The surface our binder covers is a stretch of beta strands and neighbouring loops on a bacterial DUF1905 domain-containing protein. It presents a cluster of aromatic side chains, with arginine and lysine nearby. The binder is a nanobody of 120 residues. Every structure and outcome we discuss is computed, and none is measured.

Here is the target: MGEMTFEFEAQLWLYPGDAAWHFITLPREIAEEIRFFCPRRGAGWGSVRVEACIGASRWRTSVFPDKQSASFVLPVKAEIRKREKLAAGQTCRLSIFFEA

Here is the starting nanobody: QLQLVETGGGLVKPGGSLRLSCVVSGFTSDVFRLAWVRQAPGKELEWVSDIILFNGITYYADSVKGRFTISTDNAKNTLYLQMSSLKPEDTAVYYCARVNDSGREDYDYWGQGTQVTVSS

Numbering runs sequentially along each chain, with no antibody scheme. Each step mutates the best binder so far, which we call the incumbent.

We begin with R33I, in CDR1, where the arginine just grazes target S47. Binding drops sharply, per the model, and no reliable pose emerges. So faint a contact does not explain so large a loss.

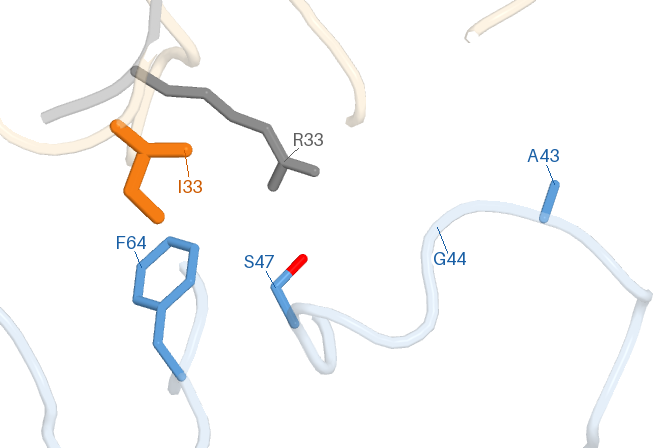
R33I, with the old side chain gray, the new one orange, and target A43, G44, S47 and F64 blue. Each close-up shows one of several predicted models, with close polar atoms joined by dashes; the text goes by what most predictions agree on, which may be fewer bonds.

Step two pairs D50N with F54S in CDR2. D50 has no steady partner, while F54 nestles among target Y15, W21, F23, F64 and V73, its backbone hydrogen-bonded to Y15. Per the model, the pair probably impairs recognition severely. The variant cannot be placed with confidence; plausibly serine leaves the aromatic cluster unfilled, though D50N may contribute.

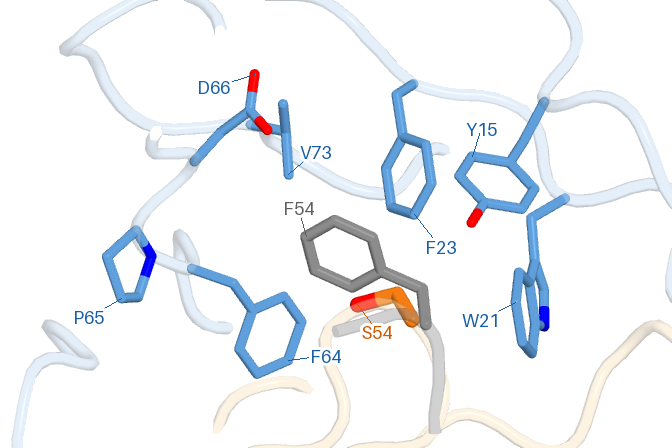
F54S laid onto the earlier pose, among target Y15, W21, F23 and F64.

Now take D101N, in CDR3, where the aspartate forms a salt bridge with target K77. Note that predicted affinity stays about as it is. The asparagine lies against target S62 and F64 and hydrogen-bonds to S62 through its backbone, which may offset the lost bridge. The incumbent keeps aspartate.

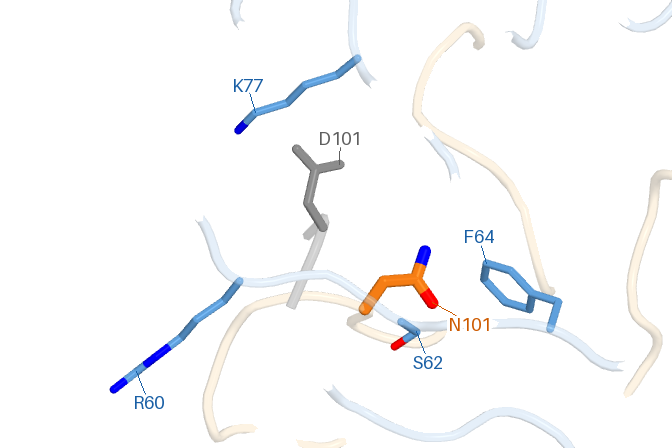
D101N beside target R60, S62, F64 and K77.

Next we try F27Y, adding a hydroxyl to a CDR1 ring that rests on target A19. Binding holds steady, per the model. The tyrosine has no lasting contact, suggesting that this touch matters little, and the mutation is not carried forward.

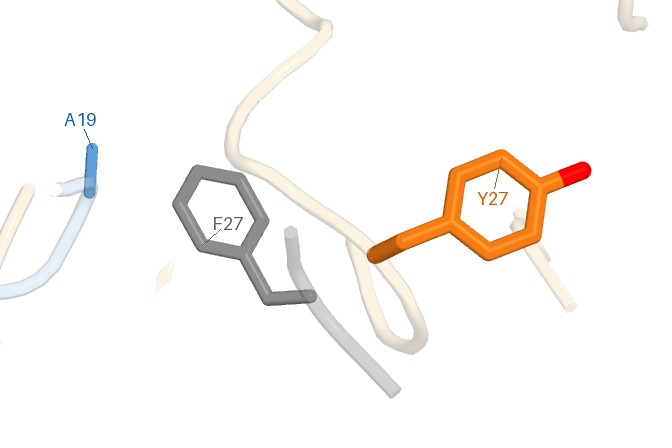
F27Y near target A19.

Step five combines F54I and N55F. Binder F54 sits in the aromatic cluster, and N55 hydrogen-bonds to the backbone of target P65. The model says recognition is probably much impaired, and offers no dependable pose. Losing a flat ring, losing a hydrogen-bonding amide, or both could be responsible.

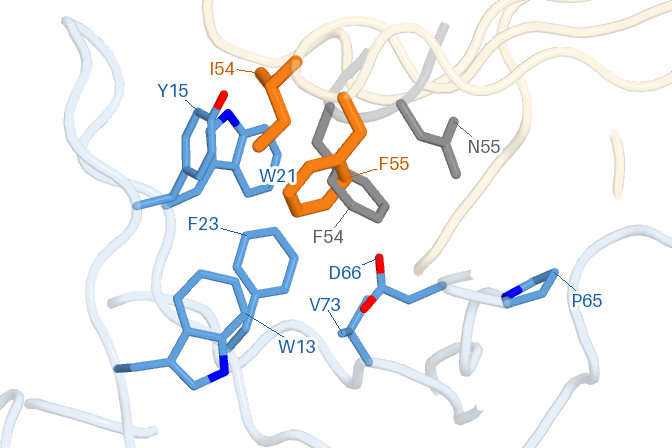
F54I and N55F with target Y15, W21, F23 and P65.

Then come F54W, enlarging that same ring in the cluster, and E105R, reversing a CDR3 charge that brushes target R49. Note that they weaken predicted affinity. The pose is uncertain, but tryptophan may be too bulky, and the new arginine may repel target R49.

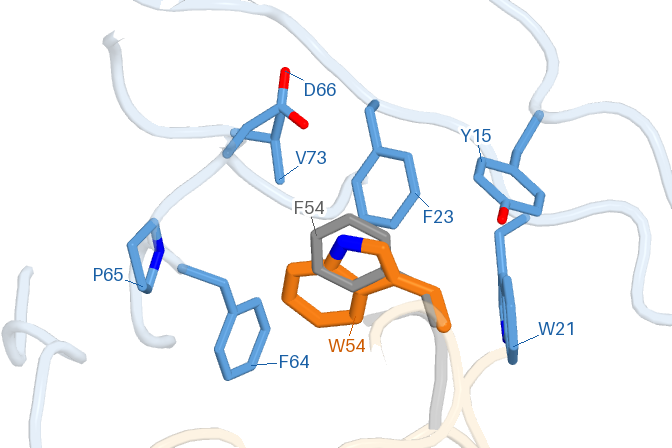
F54W laid onto the earlier pose, among target Y15, W21, F23 and F64.

In step seven we try D106P, at a CDR3 position with no steady target contact. Binding rises, per the model, and this becomes the incumbent. The proline only skims target R49, and binder F27 leaves target A19, so contacts hardly explain the gain. Proline restricts the backbone and may hold the loop in a useful shape.

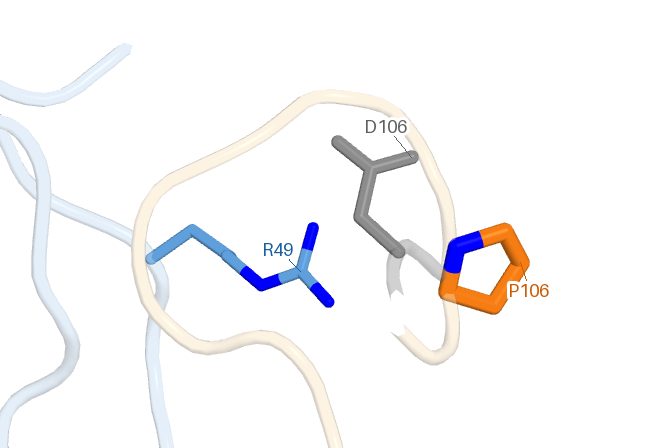
D106P near target R49.

Now Y59L, in CDR2. The tyrosine lies against target W45 and G46 and hydrogen-bonds to the W45 backbone. Per the model, the mutation probably impairs recognition. Leucine reaches target A43, G44 and W45, but has no hydroxyl for that bond, a likely cost. Elsewhere, binder F27, S29 and R33 gain contacts with target A19, W21 and W45 respectively, while binder I52 loses target P65 and binder D101 stops packing against target S62.

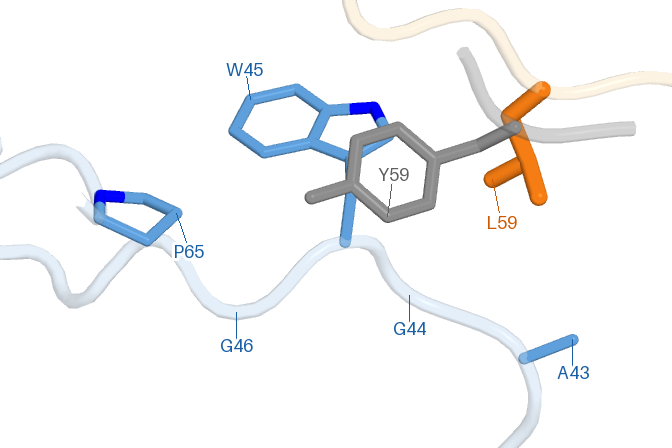
Y59L beside target A43, G44, W45 and G46.

Step nine joins F54Y, in the aromatic cluster, with Y59V, at the tyrosine bonded to target W45. Note that expected affinity weakens, with no trustworthy pose. Valine also lacks the hydroxyl, so that change might suffice, and we cannot tell whether the cluster tolerates tyrosine.

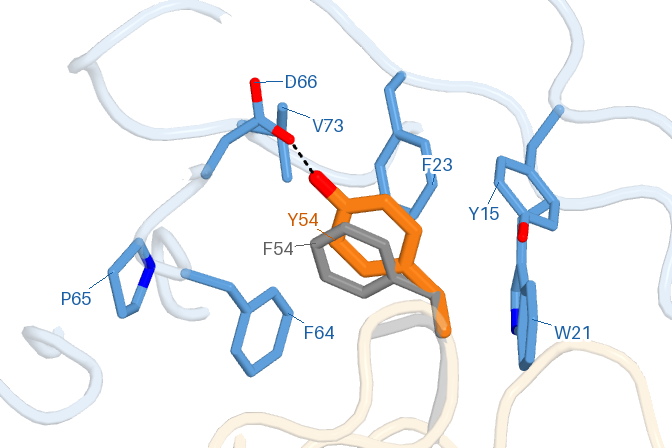
F54Y among target Y15, W21, F23, F64 and V73.

In CDR1 we try D30Y with F32W. D30 now only grazes target K77, while F32 presses on target W21, F64 and P75. Modelled binding drops steeply, and the placement is unresolved. Both side chains grow, so crowding is a reasonable guess.

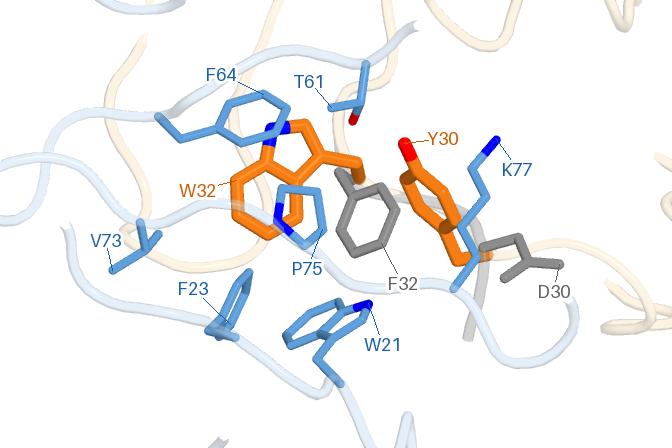
F32W and D30Y laid onto the earlier pose, near target W21, F64, P75 and K77.

Next is D101H. In the current incumbent, this aspartate lies against target S62 and F64 and hydrogen-bonds with S62, including backbone to backbone. Per the model, histidine probably impairs recognition. It touches target T61, S62 and F64 and retains a hydrogen bond to S62, but the pairing of backbones is gone. Asparagine made that pairing, so the bulkier ring may be the trouble.

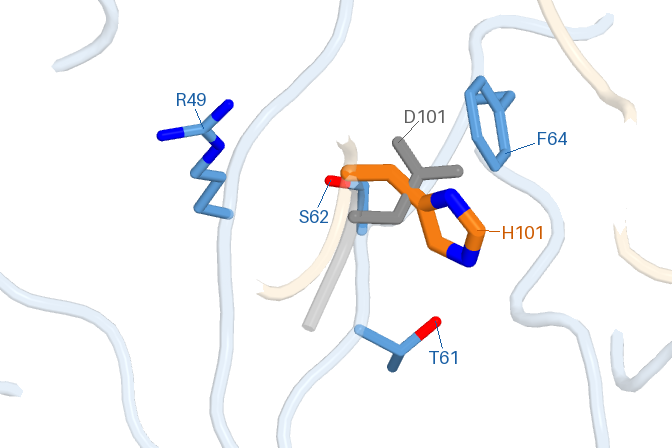
D101H beside target R49, T61, S62 and F64.

Step twelve brings F54V and Y59I, replacing the rings that meet the aromatic cluster and target W45. Note that predicted affinity weakens greatly, without a convincing pose. Branched aliphatic side chains preserve hydrophobicity, but apparently that is not enough at one or both sites.

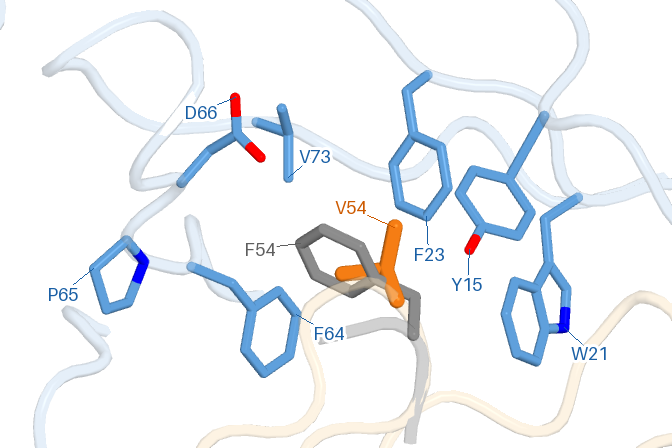
F54V among target Y15, W21, F23, F64 and V73.

We then try S29N with G103R. S29, in CDR1, lightly touches target A19 and W21; G103, in CDR3, hydrogen-bonds through its backbone to target R49. Binding falls a long way, per the model, and no clear pose results. Arginine could stiffen the loop and put like charges together, although S29N is not excluded.

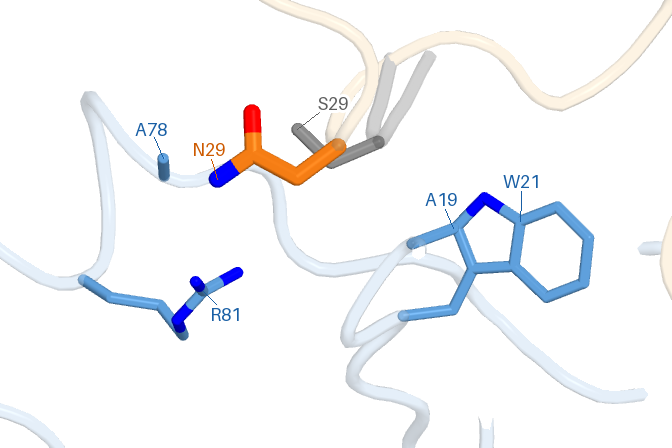
S29N near target A19, W21, A78 and R81.

Step fourteen makes S29L, at that light contact with target A19 and W21, and I57S, where the CDR2 isoleucine leans on target P65. Per the model, recognition probably suffers badly. With no reliable structure, we can only suggest that serine gives up useful nonpolar packing or that leucine crowds the target loop.

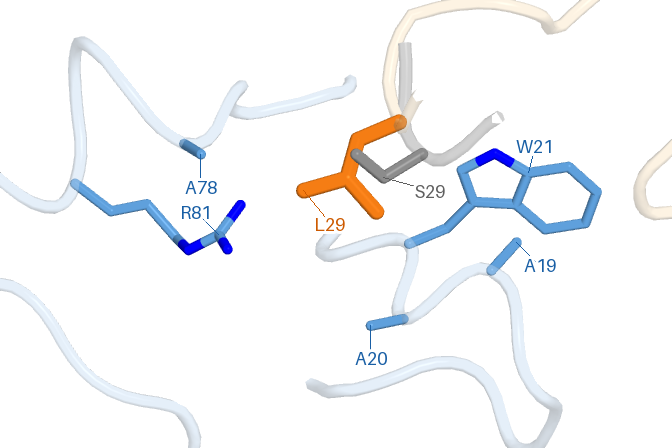
S29L near target A19, A20 and W21.

Now D101R, again at the aspartate paired with target S62 and resting on F64. Note that computed affinity is far weaker, and the binder has no settled placement. Asparagine was tolerated, histidine was worse and arginine is much worse, which suggests limited room. Positive charge near target R49 and K77 may add to the penalty.

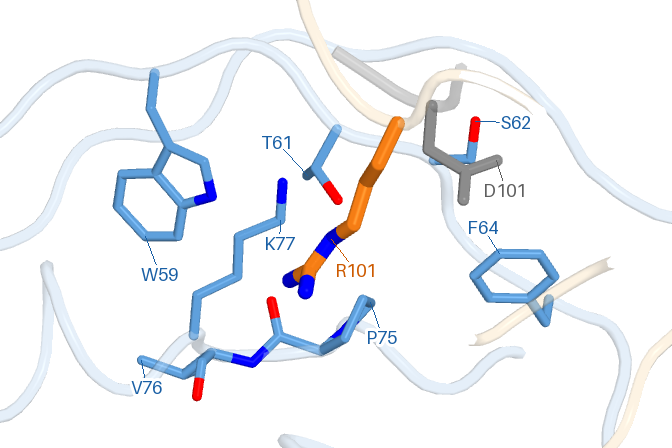
D101R laid onto the earlier pose, near target T61, S62, F64 and K77.

We try D30I with S102M. Binder D30 grazes target K77, and S102, in CDR3, rests against target R60. Binding drops, per the model, and the nanobody docks differently. I30 meets target F64 and V73 and pairs backbones with P65, while M102 touches target P16. The added hydrophobic groups may favor a competing arrangement, so this says little about either site in the original pose.

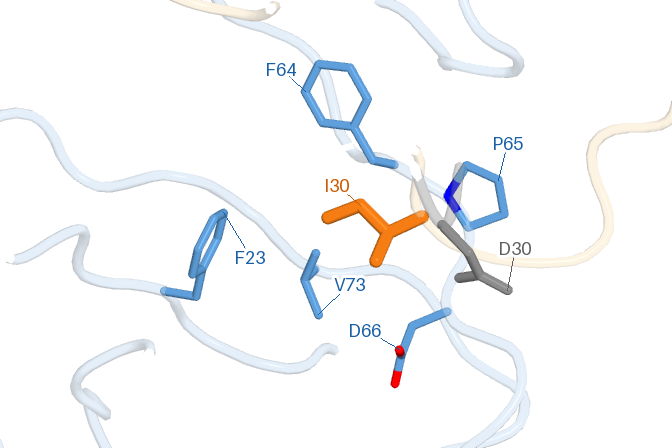
D30I with the old binder laid onto the new pose, near target F64, P65 and V73.

Step seventeen is R104N, at a CDR3 arginine that has no steady partner in the incumbent. Per the model, it probably leaves recognition intact. Asparagine just brushes target R60, so this side chain seems to contribute little. The incumbent stands.

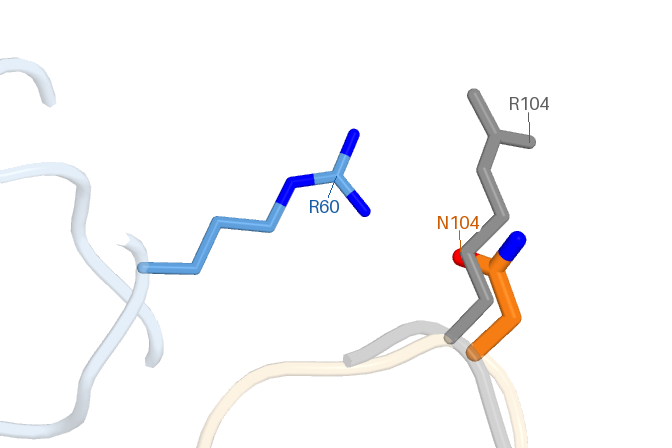
R104N near target R60.

Next come F32L, at the ring lying against target W21, F64 and P75, and R104G, at that unengaged arginine. Note that predicted affinity improves, and both mutations are carried forward. Leucine keeps those partners and adds target F23, while glycine makes no steady contact. Binder F27 now rests on target A19 and W21, and the backbone of binder S29 bonds to W21, though binder G103 loses its bond to target R49. Leucine may fit the cluster better, or glycine may relax CDR3; we cannot separate the two.

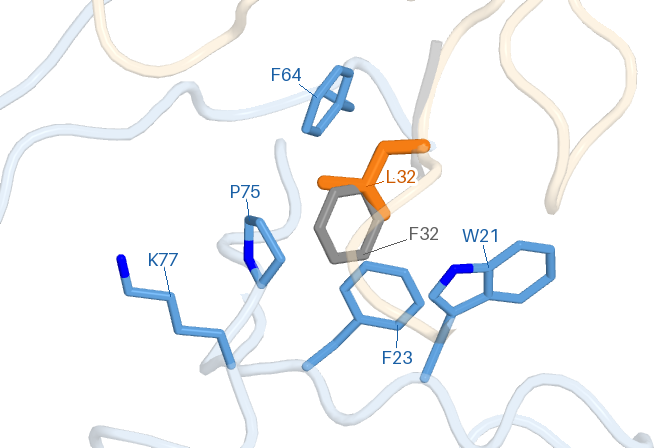
F32L among target W21, F23, F64 and P75.

Then we try R33E with S102W. In this incumbent, R33 hydrogen-bonds to target S47, and S102 lies against target R60 and bonds to its backbone. Binding rises, per the model, and both are kept. Tryptophan spreads across target W59, T61, P75 and K77, while glutamate lightly touches target R41, S47 and F64. The large ring probably buries more surface, and glutamate, polar unlike the earlier isoleucine, may suit this basic neighbourhood. Neither can claim the gain alone.

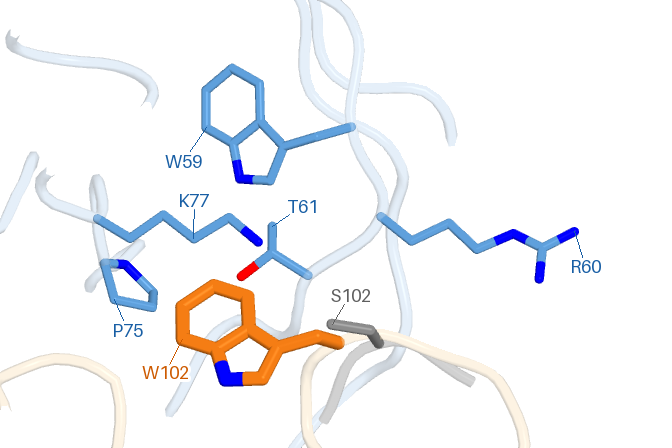
S102W beside target W59, R60, T61, P75 and K77.

That is the best design overall, carrying F32L, R33E, S102W, R104G and D106P. It is predicted to bind far better than the start, with moderate confidence in the modelled interface.

Here is its sequence: QLQLVETGGGLVKPGGSLRLSCVVSGFTSDVLELAWVRQAPGKELEWVSDIILFNGITYYADSVKGRFTISTDNAKNTLYLQMSSLKPEDTAVYYCARVNDWGGEPYDYWGQGTQVTVSS

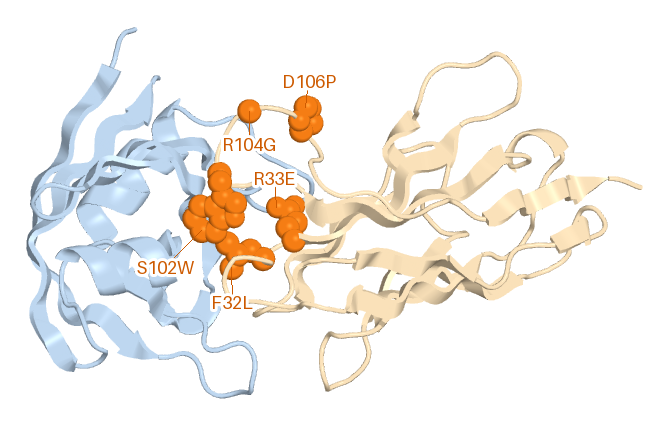
The whole final complex, with the target pale blue, the binder pale orange, and side chains that differ from the start as orange spheres.

So what does this target want? The predictions favor a closely fitted hydrophobic centre, with binder F54 and L32 against target W21, F23 and F64. Every replacement of F54 fared worse, though always alongside another mutation. Around that centre, the favored design keeps binder I52 and I57 on target P65, binder N55 bonded to that proline's backbone, and tyrosine at binder position 59, where leucine falls short, bonded to the backbone of target W45.

In CDR3, the predictions favor a compact polar residue at 101 to pair with target S62, and proline at 106. Tryptophan at 102 and glycine at 104 each belong to a favored pair. Acidic side chains complement the target's arginines in the final model, where binder D50 forms a salt bridge with target R41 and binder D101 with target R49. The predictions argue against bulky or positive residues at binder position 101, isoleucine at 33, and combinations that give up phenylalanine at 54 or tyrosine at 59.